User: The target is a cyclophilin-like domain-containing protein. Where does my nanobody sit on it?

Target sequence: MELRLTIGDTVLTGSLVDNTTSHDFRALLPLTVTLRDYEETEKVCDLPRRLSTDDASTGLNPEVGDITYYAPWGNLAIFYRDFDYASGLVKLGHIDSGIRLFENATEEFTVTIDLVDEPTS

Starting nanobody: QVQLVESGGGLVQAGGSLRLSCAASGFTSSLIAMAWFRRAPGKEREFVAAINLRDGFTFYTDSVKGRFTISRDHAKNTVSLQMNSLRPEDTAVYYCATSTRGIRYDYWGQGTRVTVSA

Computed backbone of the complex, before any changes:
């Protein structure tokens, strides 16, 4: 449920939503990726494989902090600004604290994403 | 210069089929995905289907699943939309769209009209 994102010495926290796609993303963790800026609204990276989108909505309007998966391209996108409606975009989770680091970063950077939550089932 | 050219639109009776094609030219880098959108009279443009040109992954809006099939010709950056079991509700101008960057569809064709008569 709870995520930890580590960038160098900095640790950010976030959370996963409860859907089929986010569960499949969880199965990739721990994951180390290089994020790069896209159009000053989001940071993007490829994933090692595609995620299941069986129950994905047809799209959404991303909001600041959203962790998303874009099904047609098979990539991860983390938004630090709001963006217009995007068909095929699936919400995976949200960064609860520290999103400003993404806004301030001008160069590519490596992040390690890990699951922190213990199951509560 | 980047161009998208749709073809294959026309008039068809309900239950019939049409095949749309879209060719992309003028790109200096490999396209990642191509998509079809449609705009019905009095409605906003809506997503229909997309295909990843690299690995062939397809994604469809719910209302067309099982009836429409998007496919690719990797040699020419061309995609087709096979539309079967057409309904009057499928009547729209169908637009081809693509992007070489990110989740935005920055390049759009002029559209091809599909009319499905009862």

Model: The site spans target strand residues, including Y38, D46, Y70 and F79, and loop residues, including R50, W73 and F83. Numbering runs sequentially along each chain, without an antibody scheme. All structures and binding effects here are computed, not measured.

User: Say we engineer F57R and R101V into the binder. Gain, loss, or no real change?

Model: A predicted loss. Binder F57 originally rests against target R50 and A71, while binder R101 touches target Y38 and hydrogen-bonds to it through the backbone. The variant has no reliable pose, so the cause is unclear.

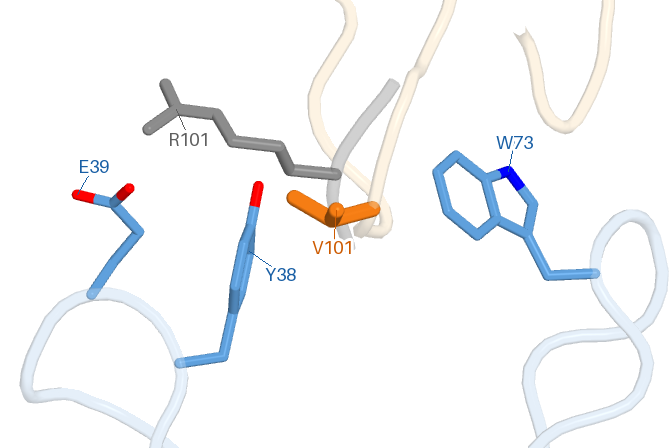
R101V, overlaid on the earlier pose near target Y38, E39 and W73, with the old side chain gray, the new orange and target residues blue. Each close-up shows one of several predicted models, with close polar atoms joined by dashes; the text follows the consensus of the predictions, so the two can differ.

User: Would R101T with G102R hurt the binder's grip?

Model: Yes, predicted binding weakens. Binder G102 only grazes target Y38 and W73. Arginine may not fit there, but the pose is uncertain and either edit could be responsible.

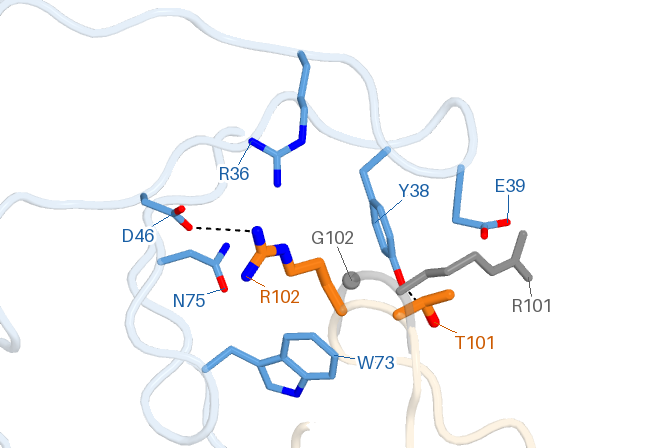
R101T and G102R near target Y38, W73 and N75.

User: I'm considering ordering S99A with R104W. Better or worse?

Model: Neither; predicted binding is about the same, so the starting design stays. Alanine keeps serine's contact with target W73. Tryptophan lies against target Y38, E39 and F83 as arginine does, trading a hydrogen bond to T41 for a backbone one to Y38.

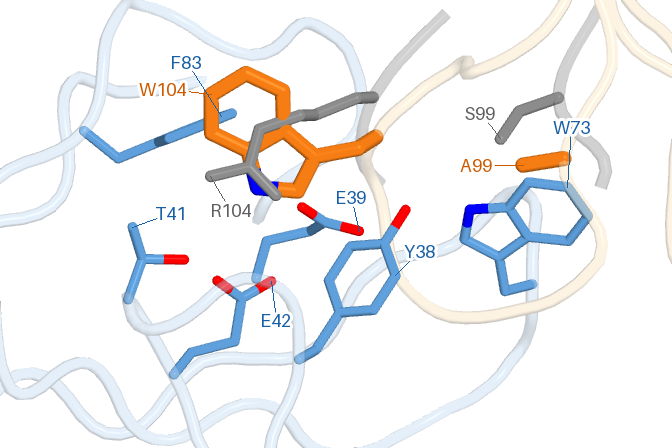
S99A and R104W near target Y38, W73 and F83.

User: Say we introduce R101G and I103V. Gain or loss?

Model: A large predicted gain, making this the best design so far. In CDR3, G101 gives up target Y38 for a backbone hydrogen bond to target N75. Binder V103 keeps the hydrophobic patch of target Y70, F79, F83 and L89, adding A86 and a backbone bond to E42. Glycine's flexibility may let the loop settle closer.

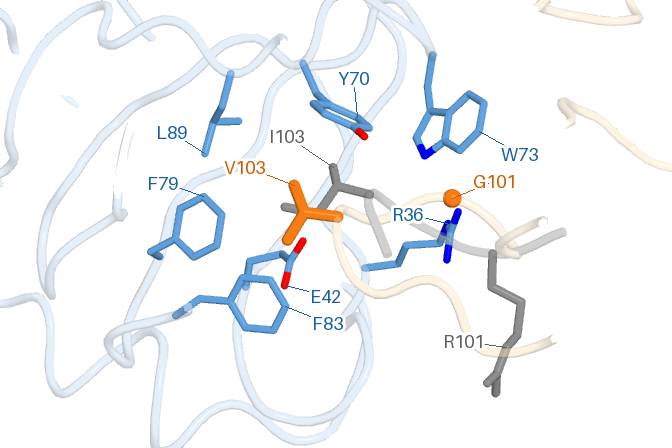
R101G and I103V near target E42, Y70, F79 and F83.

User: Would adding D55T and Y105F hurt?

Model: Yes, predicted binding falls sharply. Binder D55 loses its salt bridge to target R50, and phenylalanine lacks the hydroxyl for bonding to target Y70. The pose shifts, bringing binder R54 near the similarly positive target R36. Either lost polar contact could matter.

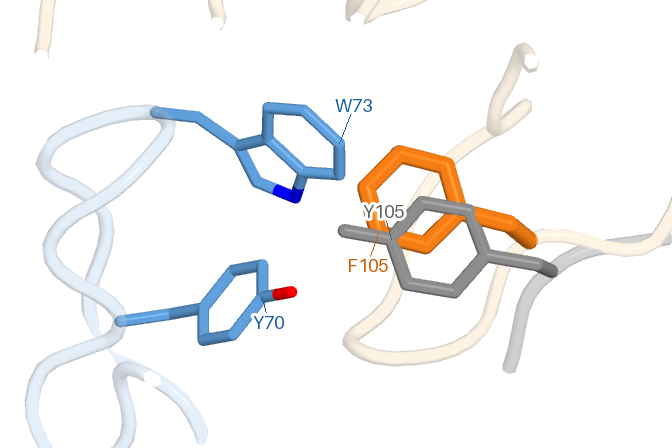
Y105F near target Y70 and W73.

User: Does T28I with S99K bind better or worse?

Model: Far worse in the prediction, with no dependable pose. Binder T28 has no steady contact, whereas S99 hydrogen-bonds to target W73. A long, charged lysine there is the likelier problem.

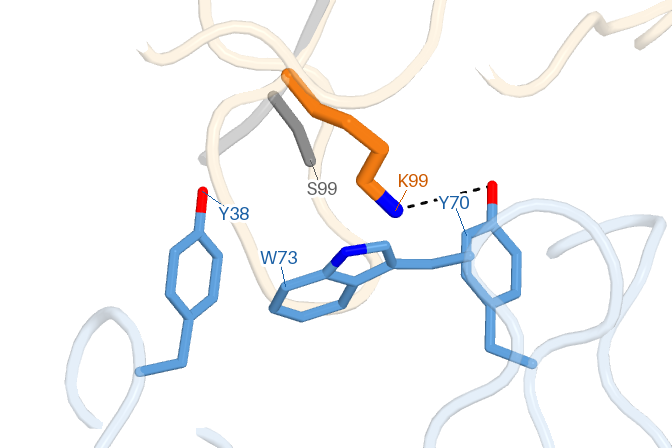
S99K near target Y38, Y70 and W73.

User: Suppose we make G102I and D106M. Gain or loss?

Model: A large predicted loss. Binder G102's backbone bonds to target W73, and binder D106 bonds to target Y38. Isoleucine may crowd the loop, and methionine cannot replace aspartate's bond, though the new arrangement is unresolved.

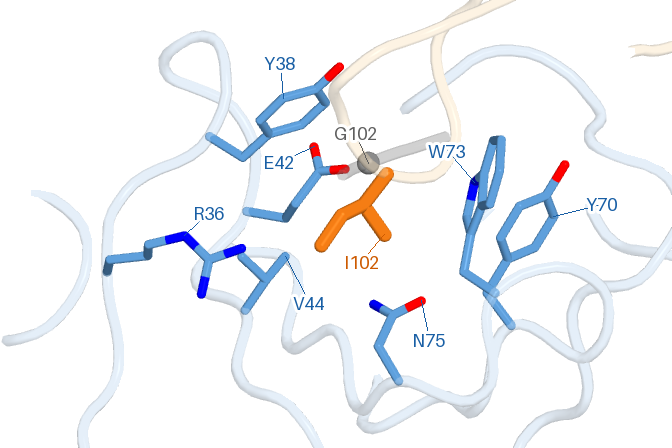
G102I near target Y38, W73 and N75.

User: Would I32Y with S99N weaken the grip?

Model: No, it should improve it, and both edits carry forward. Binder I32 has no steady contact by now, but tyrosine reaches target W73 and hydrogen-bonds to D46. Binder N99 keeps the bond to target W73 and also touches Y38, while binder R104 gains a salt bridge to target E39. Extra reach with neutral polar groups plausibly helps.

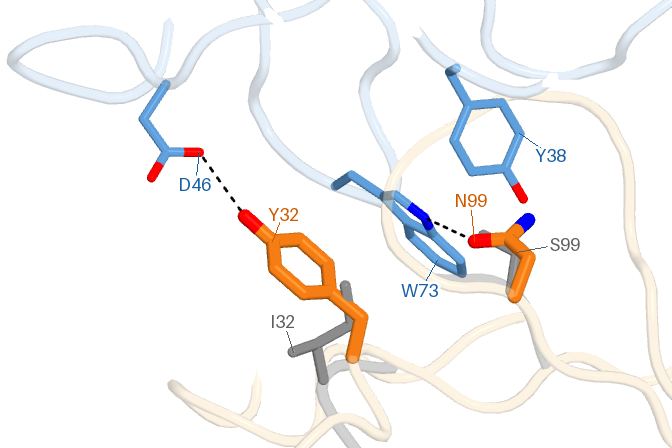
I32Y and S99N near target Y38, D46 and W73.

User: Is A33G better or worse than the best design so far?

Model: Better; predicted binding improves, and the edit is kept. Removing the methyl nearly abolishes this residue's contact with target W73, but binder N99 gains a hydrogen bond to target Y38. The extra room may let neighbors adjust.

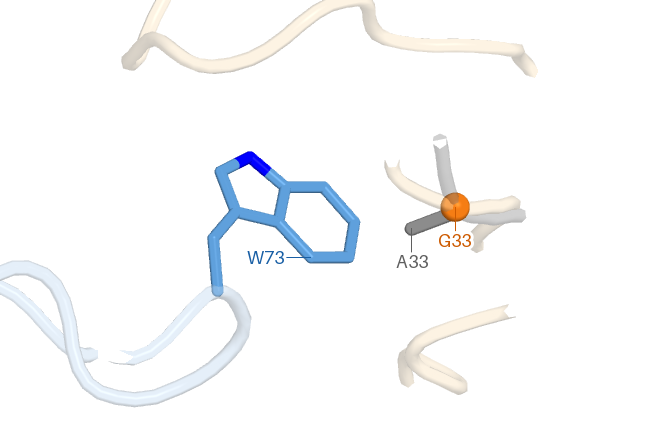
A33G beside target W73.

User: Say we make F57R alone. Any change?

Model: No real predicted change, so it is not kept. Arginine still lies against target R50 despite their like charges, while binder A50 loses contact with target P72. This points toward R101V in the earlier pairing, although the background differs.

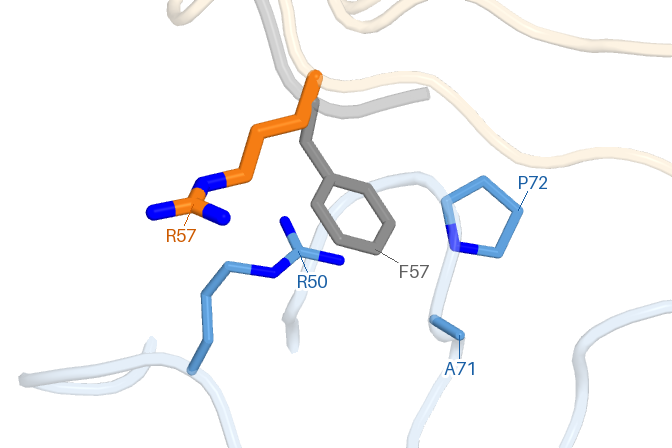
F57R near target R50, A71 and P72.

User: Would N52F with L53F hurt?

Model: No, modelled binding improves, and both edits stay. Binder F52 gives up asparagine's hydrogen bond to the target P72 backbone but remains against W73, where an aromatic ring may fit better. Binder position 53 has no steady contact either way. Contacts elsewhere are both gained and lost, so the improvement is not clearly explained.

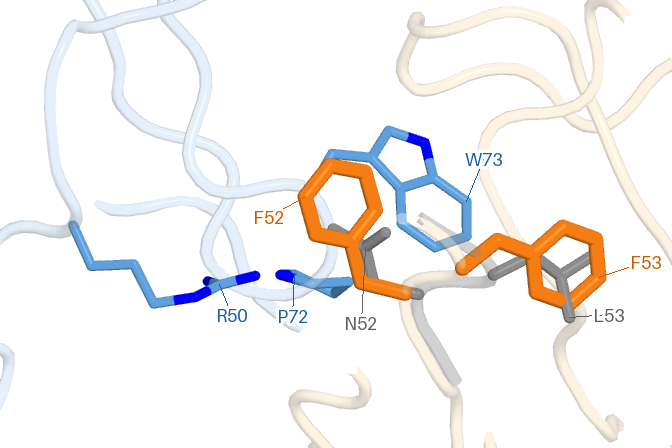
N52F and L53F near target R50, P72 and W73.

User: If I order M34I with R104I, should I expect better or worse?

Model: Neither; predicted binding holds, and neither edit is adopted. Binder position 34 only brushes target W73 in both forms. Binder I104 retains the backbone bond to target Y38 and contacts with E39 and F83, suggesting arginine's charge is dispensable.

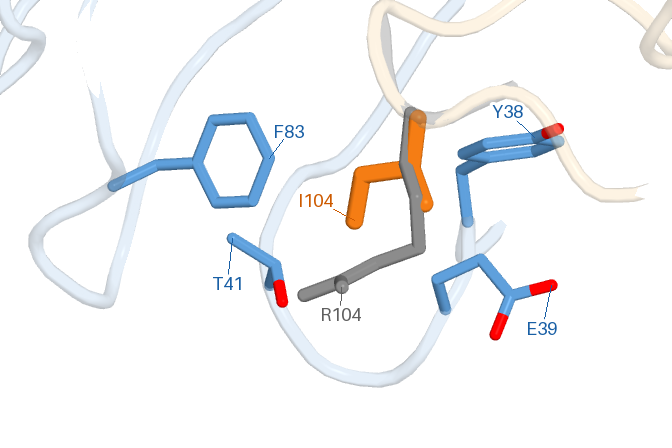
R104I near target Y38, E39, T41 and F83.

User: Say we engineer F52V and N99E. Gain or loss?

Model: A large predicted loss, without a trustworthy pose. Both original residues touch target W73. Valine offers less surface, and glutamate may bury a charge beside target Y38 and W73, but their effects cannot be separated.

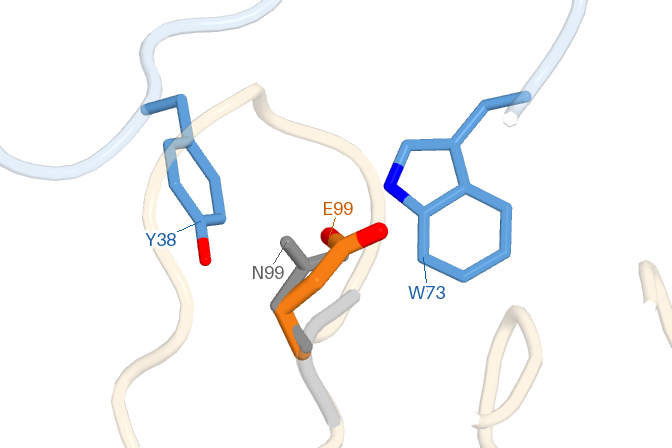
N99E near target Y38 and W73.

User: Would F59Q with N99L loosen the grip?

Model: Yes, severely, by prediction. Binder F59 covers target T58, A71, P72 and G88. Glutamine removes that ring, while leucine's side chain cannot hydrogen-bond to target W73. Both may contribute, but the variant cannot be placed reliably.

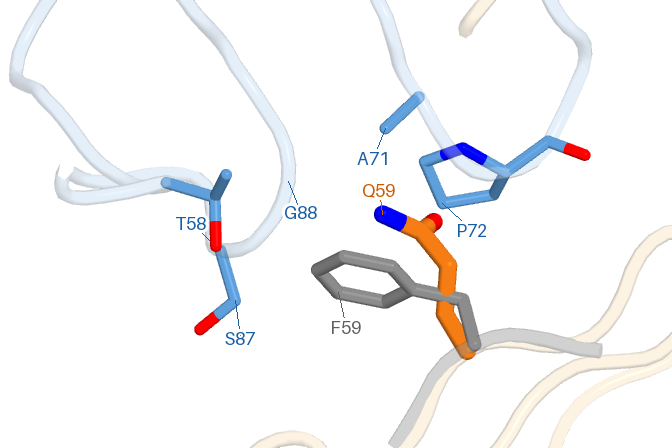
F59Q, overlaid on the earlier pose near target T58, A71, P72 and G88.

User: Does F59S with G102H bind better or worse?

Model: Far worse; predicted binding drops and no clear pose emerges. Serine probably sacrifices the same aromatic packing, and histidine may crowd the turn where binder G102 bonds to target W73.

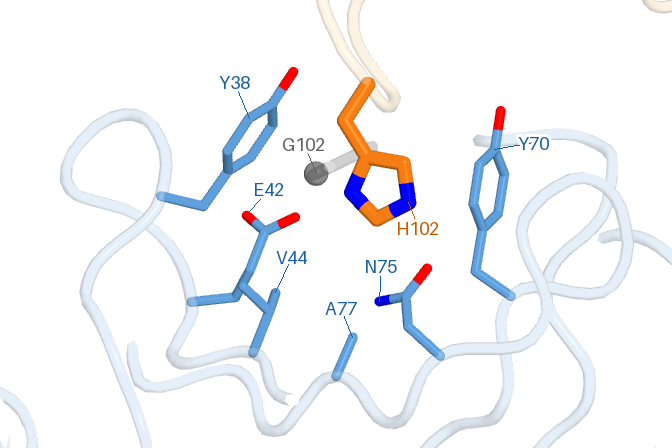
G102H near target Y38, E42, Y70 and N75.

User: Suppose we make V103I. Gain, loss, or no real change?

Model: No real predicted change, so valine stays. Isoleucine occupies the same hydrophobic patch and keeps the backbone bond to target E42. This suggests R101G drives the earlier gain from R101G with I103V.

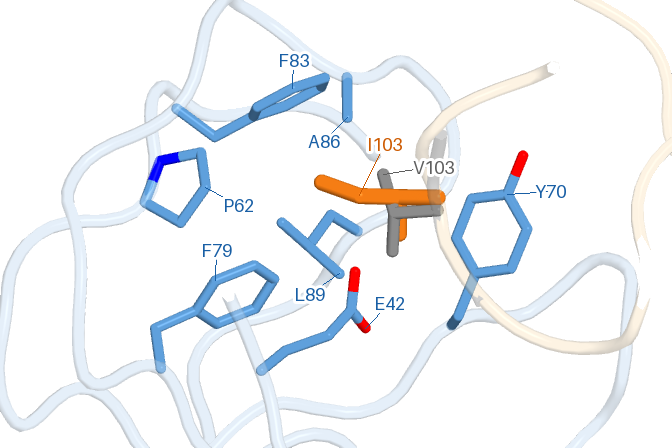
V103I near target E42, Y70, F79, F83 and L89.

User: Which design is best overall?

Model: The one carrying I32Y, A33G, N52F, L53F, S99N, R101G and I103V. It has a confidently modelled interface and is predicted to bind far better than the start.

Final sequence: QVQLVESGGGLVQAGGSLRLSCAASGFTSSLYGMAWFRRAPGKEREFVAAIFFRDGFTFYTDSVKGRFTISRDHAKNTVSLQMNSLRPEDTAVYYCATNTGGVRYDYWGQGTRVTVSA

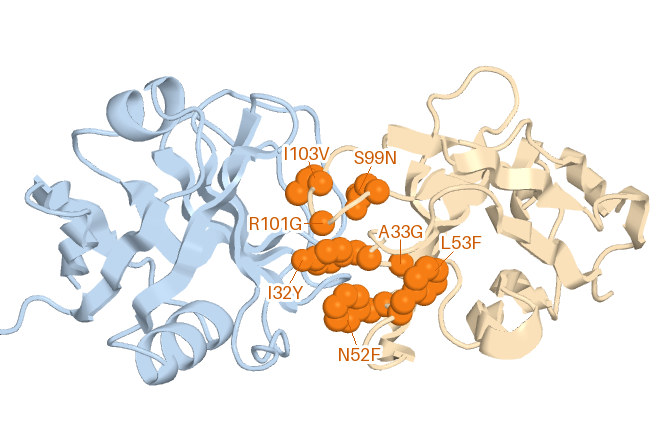
The final complex, with the target pale blue, the binder pale orange and changed side chains as orange spheres.

User: What does this target want from a binder?

Model: The predictions favor glycines at binder positions 101 and 102, whose backbones bond to target N75 and W73, followed by valine or isoleucine on the patch around target F79. Around target W73, they favor aromatic binder Y32 and F52, tiny G33 and neutral, polar N99, though only G33 is tested alone.

They also favor keeping the binder's F59 ring, D55 salt bridge, and Y105 and D106 hydrogen bonds, while positions 57 and 104 tolerate the substitutions tried. Judging from paired edits, avoid bulk at 102, valine or threonine at 101, charge or leucine at 99, and polar replacements for F59.